Substitutions in a nanobody against a Bacillota DUF2000 protein

The target is a DUF2000 domain-containing protein from Bacillota.

Target sequence: MKCIMIVDENLPTGIIANTTAALGISLASAVNGLIGKKLLDKDGRTHQGITNIPIPILTLSKEEIKVRYDELLEKQDEDIHVIGFSEIAQKSLNYDDYGVKLLGVSKSEINYLGLCLYGPKKKINKLTGNLKMLR

Starting nanobody (VHH) sequence: QVQLQESGGGLVQAGGSLRLSCAASGRTYLIYYSGWFRQAPGTEREFVAAISRKSGSTYYADSVKGRFTISIDKAKNTVYLQMNSLKPEDTAVYYCAAAVLNESDRWELYWGQGTQVTVSS

Predicted complex (target, then binder):
């Protein structure tokens, strides 16, 4: 199993950071077992568990992110978890505001700041193997 | 299950007003969002307005902003669409919709049978 995130590298740094944080929270809820056990240091302090897998952050243009997300949702491959973070979500006052706005827009009107993909390594590598890392 | 029944449609002259009502019955506690859509002959069904049952947050199509107001009476499980400054282009069958989150965490839309609104020039 492999996880990757894709963002528009031209977004402000704070927006990229928030986007990946939001996607990470969604992923941890959608997939069990991604959080490692609590760990102990030399002084006997307990550290909370964090992600136990690598999460590479790759880049695509805004336009390519939309094409990829729309294609993945249409395909509905049950082996792949697809999570998108839209411009509408980013611009909404709260989650309820986001919900009513989404009801009023079609797929052609929605753009995405980032995506998270989780699934079998071979499938994820095939979808993302040629993408550049965020620097 | 949720059942929706629209009322209040009719014939009105341009510049006039109508108020549509949508009464919900059944498992109405499952409704998260309510809304109105419309369909004119030869066109696809289009979004008009939506409201959150929880917060009262609203969203409107650009073509109706400032003229139409959606509201909800939770006690009566009834959603309203106040339509002012009506234009011939507003002529359509208006459908009430309710969005329910099912046991599999998937959204389901429930629809009424529609009510005709006709705006004459």
């Amino acid at each position: 199993m492999k996880c990757i995130m894709i963002v528009d590298e031209n977004l402000p740094t704070g927006i990229i950071a928030n986007t990946t944080a939001a996607l990470g929270i969604s992923l941890a809820s959608a997939v069990n077992g991604l959080i490692g056990k609590k760990l102990l240091d030399k002084d006997g302090r307990t550290h909370q568990g964090i992600t136990n897998i690598p999460i590479p952050i790759l880049t695509l243009s805004k336009e390519e992110i939309k094409v990829r997300y729309d294609e993945l949702l249409e395909k509905q491959d049950e082996d792949i978890h697809v999570i998108g973070f839209s411009e509408i979500a980013q611009k909404s006052l709260n989650y309820d505001d986001y919900g009513v706005k989404l009801l009023g827009v079609s797929k052609s009107e929605i753009n995405y700041l980032g995506l998270c993909l989780y699934g079998p390594k071979k499938k994820i590598n095939k979808l993302t193997g040629n993408l550049k890392m965020l620097r | 299950q949720v059942q929706l029944q629209e009322s209040g449609g009719g014939l009105v002259q341009a510049g006039g007003s109508l108020r549509l009502s949508c009464a919900a019955s059944g498992r109405t506690y499952l409704i998260y969002y309510s809304g109105w859509f419309r369909q004119a002959p030869g066109t696809e069904r289009e979004f008009v307005a939506a409201i959150s049952r929880k917060s009262g947050s609203t969203y409107y199509a650009d073509s109706v902003k400032g003229r139409f107001t959606i509201s909800i009476d939770k006690a009566k499980n009834t959603v309203y669409l106040q339509m002012n400054s009506l234009k011939p282009e507003d002529t359509a069958v208006y459908y009430c919709a309710a969005a329910v989150l099912n046991e599999s965490d998937r959204w389901e839309l429930y629809w009424g049978q529609g009510t005709q609104v006709t705006v004459s020039s």

All structures and effects on binding described here are computed predictions, and none has been checked by experiment.

Round 1 makes I51V/T58E in the nanobody's CDR2 (numbering is sequential along each chain). The starting design cannot be placed reliably on the target, so neither Ile51 nor Thr58 has assignable contacts. The pair is predicted to be deleterious and is dropped. It removes a methyl group and adds a negative charge, but with the placement still uncertain, contacts cannot say whether either change is responsible.

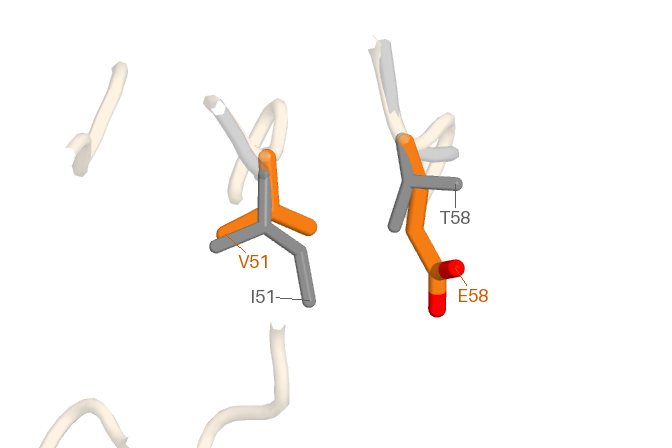
I51V/T58E with the old binder laid onto the new pose, old side chains in gray and new ones in orange; target residues, blue in close-ups, are too distant to draw here. Throughout, dashed lines are the polar contacts of just the one model drawn; some don't hold up in repeat predictions, and the text doesn't count them.

Round 2 tries S52R/Y59R, replacing two more CDR2 residues with no known partners. The variant scores below the starting design, which remains the incumbent. No trustworthy binding mode emerges, so the idea that two long, positive side chains are hard to accommodate is only a guess.

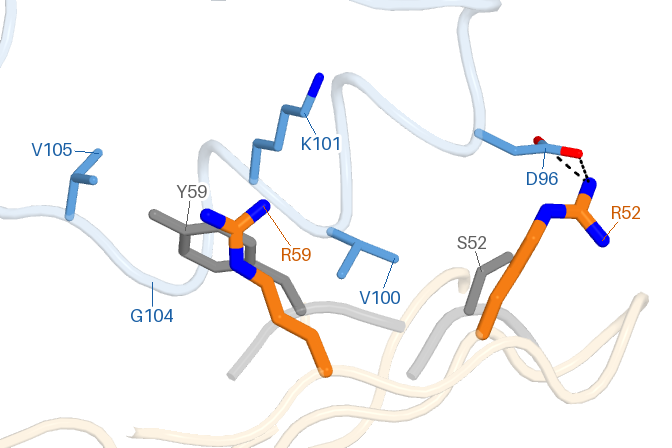
S52R/Y59R with target residues Asp96, Val100, Lys101, Gly104 and Val105.

Round 3 moves to CDR1 with Y29E, exchanging an aromatic ring of undefined contacts for a carboxylate. The substitution is predicted to be neutral and is not kept. The nanobody's position stays unresolved.

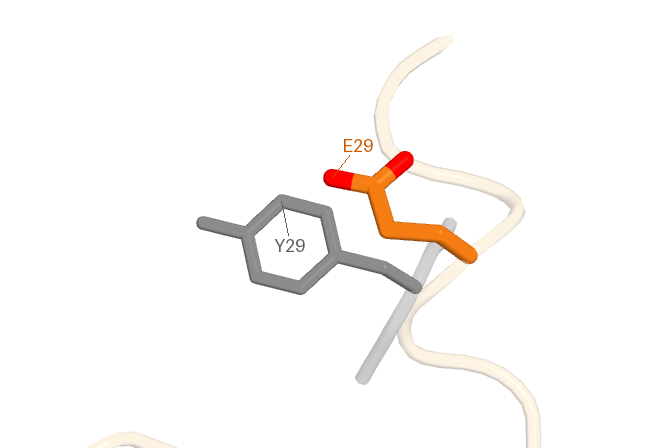
Y29E, with no target residue near enough to draw.

In round 4, S57T adds a methyl branch to Ser57 in CDR2, whose partners are likewise unknown. Predicted affinity is about the same, and serine stays. The conservative swap preserves the hydroxyl and does not settle the pose.

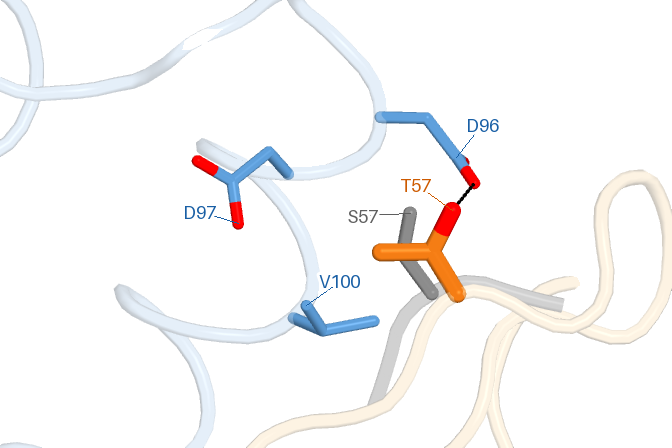
S57T with target residues Asp96, Asp97 and Val100.

Round 5 tests K54S, shortening a CDR2 lysine that has no established contact. Predicted affinity falls, so Lys54 is retained. Its positive charge might be useful near acidic target residues, but neither model is reliable enough to show a salt bridge.

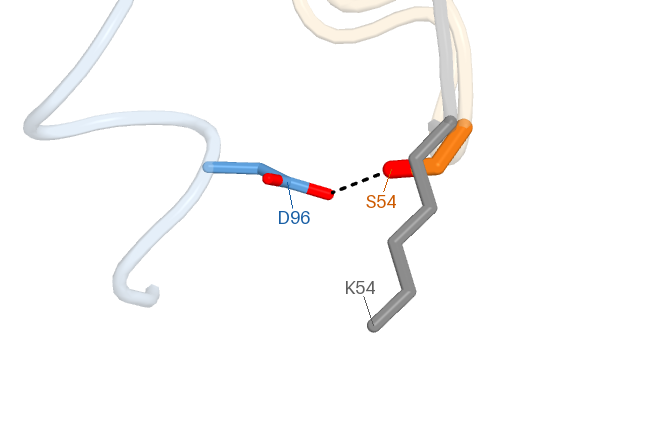
K54S with target residue Asp96.

Round 6 makes Y59W, enlarging the aromatic side chain at a CDR2 position with no contacts yet defined. It scores below the incumbent and is discarded. Tyrosine is preferred to tryptophan in this background, though another uncertain pose leaves the reason open.

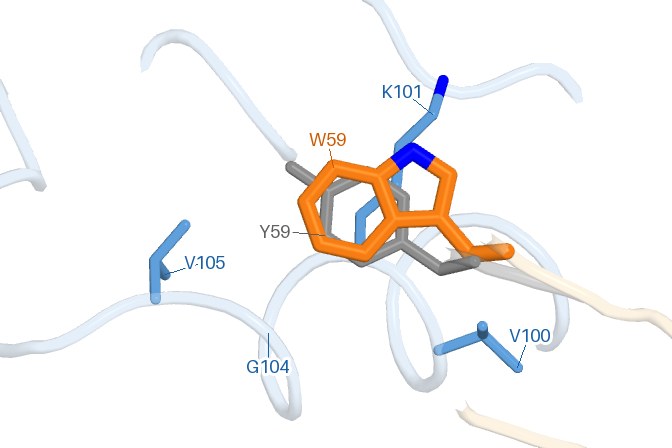
Y59W with target residues Val100, Lys101, Gly104 and Val105.

Round 7 applies Y33F/S34A, removing a hydroxyl from each of two CDR1 neighbors without assigned partners. The pair is predicted to be beneficial and becomes the incumbent. The nanobody now has a credible pose, with its Phe33 lying against Gly99, Val100 and Leu103 on a target helix. Glycine has no side chain, which plausibly leaves room for a ring to settle beside the two aliphatic residues. The binder's Ala34 makes no consistent target contact, but could influence how the loop sits. Because the substitutions arrive together, neither can take the credit alone.

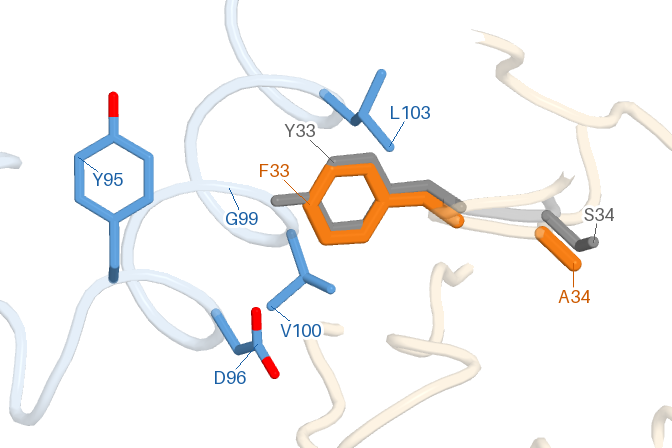
Y33F/S34A with target residues Tyr95, Asp96, Gly99, Val100 and Leu103.

Round 8 brings S52A/S57I to CDR2. In the incumbent, Ser52 touches and hydrogen bonds to target Asp96, while Ser57 only grazes target Asp96, Asp97 and Val100. Predicted affinity rises, and both substitutions are carried forward. Ala52 still rests against Asp96, without the hydrogen bond, and Ile57 makes fuller contact with Asp96 and Asp97. The binder's Tyr59 meanwhile loses its contact with target Gly104. One reading is that closer packing outweighs the lost bond, since an exposed hydrogen bond competes with water and often contributes little.

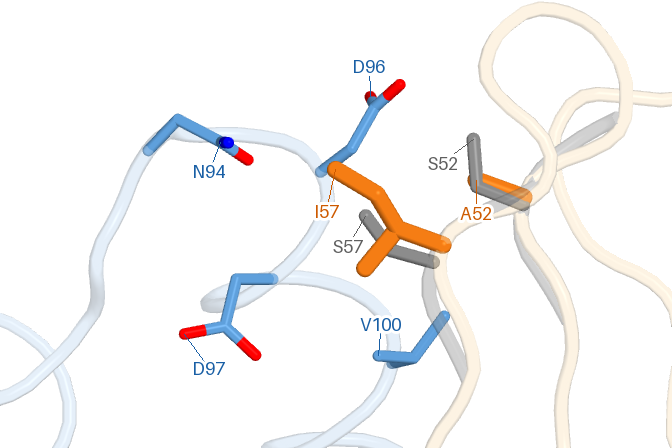
S52A/S57I with target residues Asn94, Asp96, Asp97 and Val100.

Round 9 is W107L in CDR3, where Trp107 has no persistent contact with the target. The variant scores above the incumbent and replaces it. Leu107 does not engage the target either, so the contacts do not explain the gain. An indirect effect on the shape of CDR3 is possible.

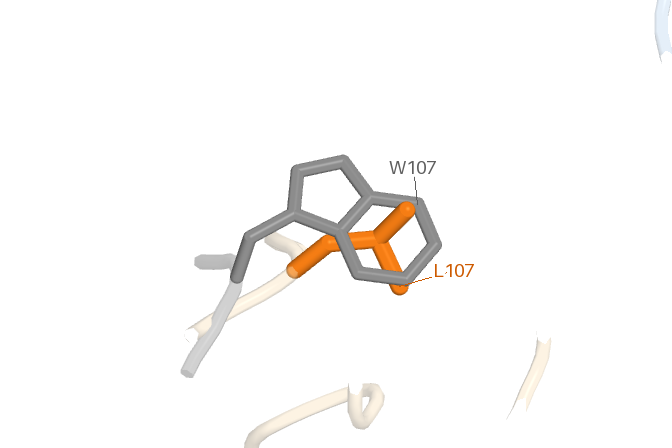
W107L, with no target residue within drawing range.

Round 10 combines A50V/Y59V in CDR2. Ala50 sits against target Val100, and Tyr59 lies across target Val100 and Lys101. Predicted affinity falls sharply, and the incumbent stands. Both new valines preserve those contacts, and Val50 also reaches target Leu103, but the nanobody's framework residue Phe47 loses its own contact with Leu103. The branched side chain at 50 may crowd the helix away from Phe47, or valine at 59 may be a poor substitute for the ring. Either way, gaining a contact does not guarantee a better fit.

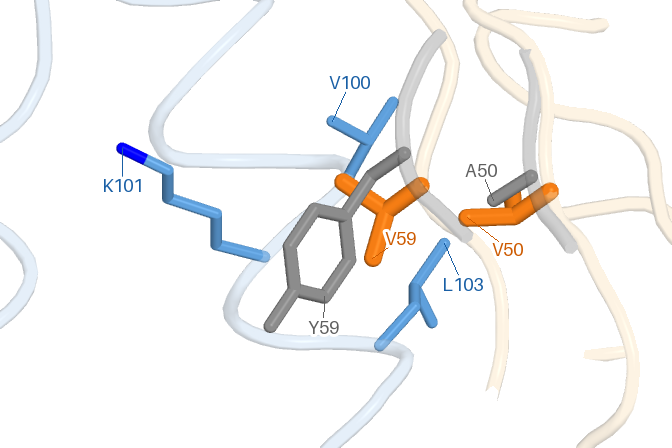
A50V/Y59V with target residues Val100, Lys101 and Leu103.

Round 11 makes F33L/I51V/Y59G. At this stage Phe33 covers target Asp96, Gly99, Val100 and Leu103, Ile51 just brushes Val100, and Tyr59 contacts Val100 and Lys101. The combination is predicted to be neutral and is not adopted. Leu33 retains only Gly99, while Val51 and Gly59 scarcely reach Val100. Elsewhere in the binder, Tyr32 now touches and hydrogen bonds to Asp96, and Phe37 takes over from Phe47 against Leu103. These new contacts may offset the losses. Since the ring at 59 is dispensable here, A50V becomes the likelier suspect in round 10, although the different accompanying substitutions prevent a firm conclusion.

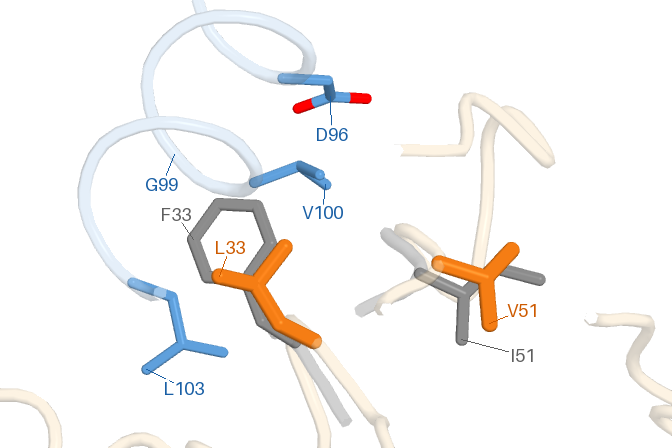
F33L/I51V with target residues Asp96, Gly99, Val100 and Leu103.

Round 12 tries F33Y/S104G/L107M. Phe33 occupies the same patch of the helix, while the binder's Ser104 and Leu107 in CDR3 have no regular target partners. The variant scores about level with the incumbent and is set aside. Tyr33 keeps the ring's contacts and adds a hydrogen bond to target Asp96, and the new CDR3 residues remain unengaged. The bond may merely repay the cost of stripping water from the polar groups. Tyrosine's apparent acceptability here also cautions against attributing round 7 to Y33F alone.

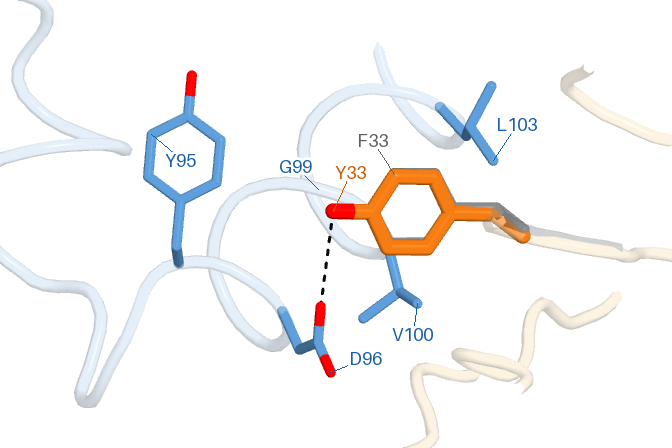
F33Y with target residues Tyr95, Asp96, Gly99, Val100 and Leu103.

Round 13 introduces R53K/N102Q/D105N. None of the old residues, Arg53 in CDR2 or Asn102 and Asp105 in CDR3, consistently touches the target. The set is predicted to be beneficial and gives the new incumbent. The replacements make no lasting contacts themselves, but the binder's Leu109 now meets target Leu103, and its Ile57 gives up Asp96 while keeping Asp97. A small rearrangement of the loops may improve hydrophobic coverage of the helix. Removing a negative charge could also help near an acidic site, but the individual effects cannot be separated.

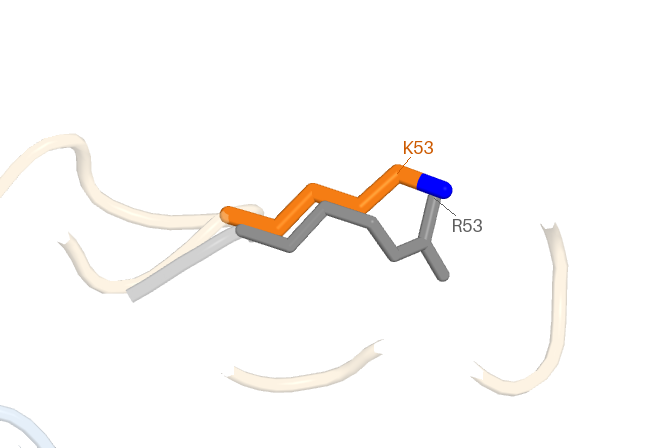
R53K, with no target residue close enough to show.

Round 14 tests Y29E/G56D, placing acids at a CDR1 and a CDR2 position that lack stable target contacts. Predicted affinity is essentially unchanged, so the incumbent stays. Neither Glu29 nor Asp56 finds a partner, and both charges probably remain in water. This agrees with the neutral result for Y29E alone in round 3.

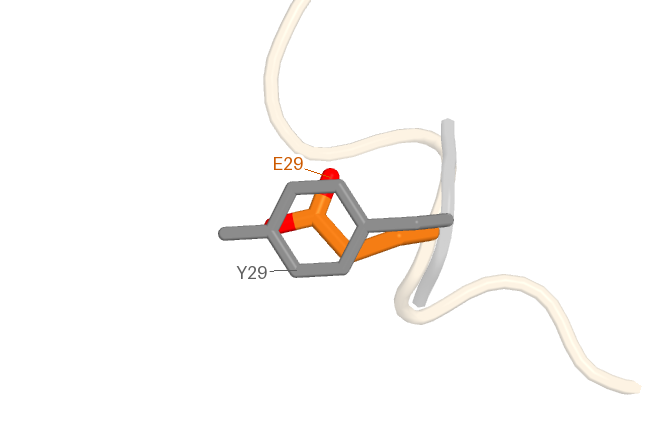
Y29E, with no target residue nearby to draw.

Round 15 makes I51A/I57K in CDR2. Ile51 has only a glancing contact with target Val100, and Ile57 leans on target Asp97. The pair is predicted to be strongly deleterious and is rejected. The nanobody no longer has a dependable pose, so there are no new contacts to interpret. Lysine near two target aspartates looks attractive on paper, but its flexible chain may not reproduce isoleucine's packing. Position 51 also usually points into a nanobody's core, where alanine could leave CDR2 poorly supported. Either substitution, or both, could be responsible.

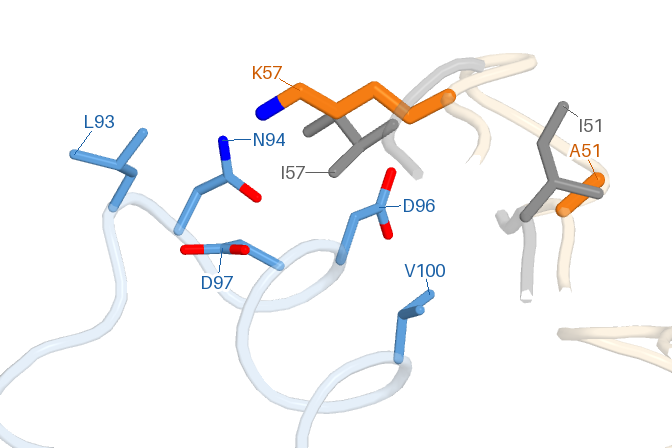
I51A/I57K with target residues Leu93, Asn94, Asp96, Asp97 and Val100.

The best design overall is the incumbent from round 13, carrying Y33F/S34A/S52A/R53K/S57I/N102Q/D105N/W107L. It scores far above the starting design, and its interface is predicted with confidence.

Final sequence: QVQLQESGGGLVQAGGSLRLSCAASGRTYLIYFAGWFRQAPGTEREFVAAIAKKSGITYYADSVKGRFTISIDKAKNTVYLQMNSLKPEDTAVYYCAAAVLQESNRLELYWGQGTQVTVSS

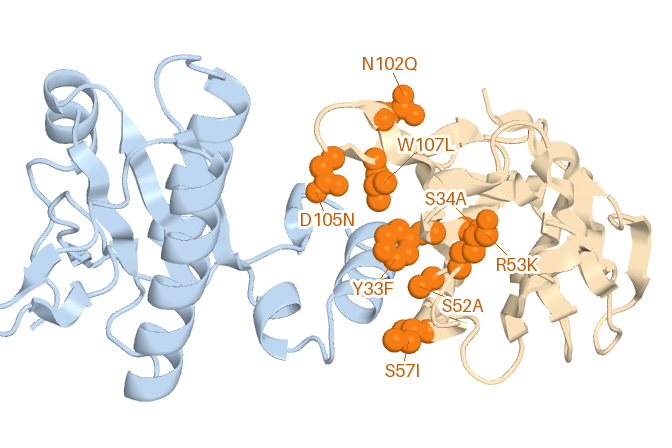
The whole final complex, with the target in pale blue, the binder in pale orange and side chains that differ from the start as orange spheres.

Against this target, the predictions favor a closely fitting, largely nonpolar surface along the helix from Asp96 to Gly104. An aromatic ring at binder position 33 spans target Asp96, Gly99, Val100 and Leu103. Phenylalanine fills that role, tyrosine appears tolerated, and leucine covers less, though in a variant that scores about the same. The binder's Phe47 and Leu109 supply hydrophobic side chains against target Leu103, with Phe47 also reaching Gly104.

In CDR2, the favored arrangement has small alanines at 50 and 52, against target Val100 and Asp96 respectively. Ser55, which is never varied, hydrogen bonds to Asp96, Ile57 rests on Asp97, and Tyr59 covers Val100 and Lys101. The predictions also favor keeping Ala34, Lys53, Gln102, Asn105 and Leu107 in the binder despite their lack of direct contacts, although only W107L is tested alone.

The combinations most worth avoiding are A50V/Y59V and I51A/I57K. Y59W, K54S, S52R/Y59R and I51V/T58E are also disfavored, on evidence from the poorly placed starting design. An additional hydrogen bond to target Asp96 brings no evident predicted gain in the combinations tried, so fit along the helix looks like the better guide.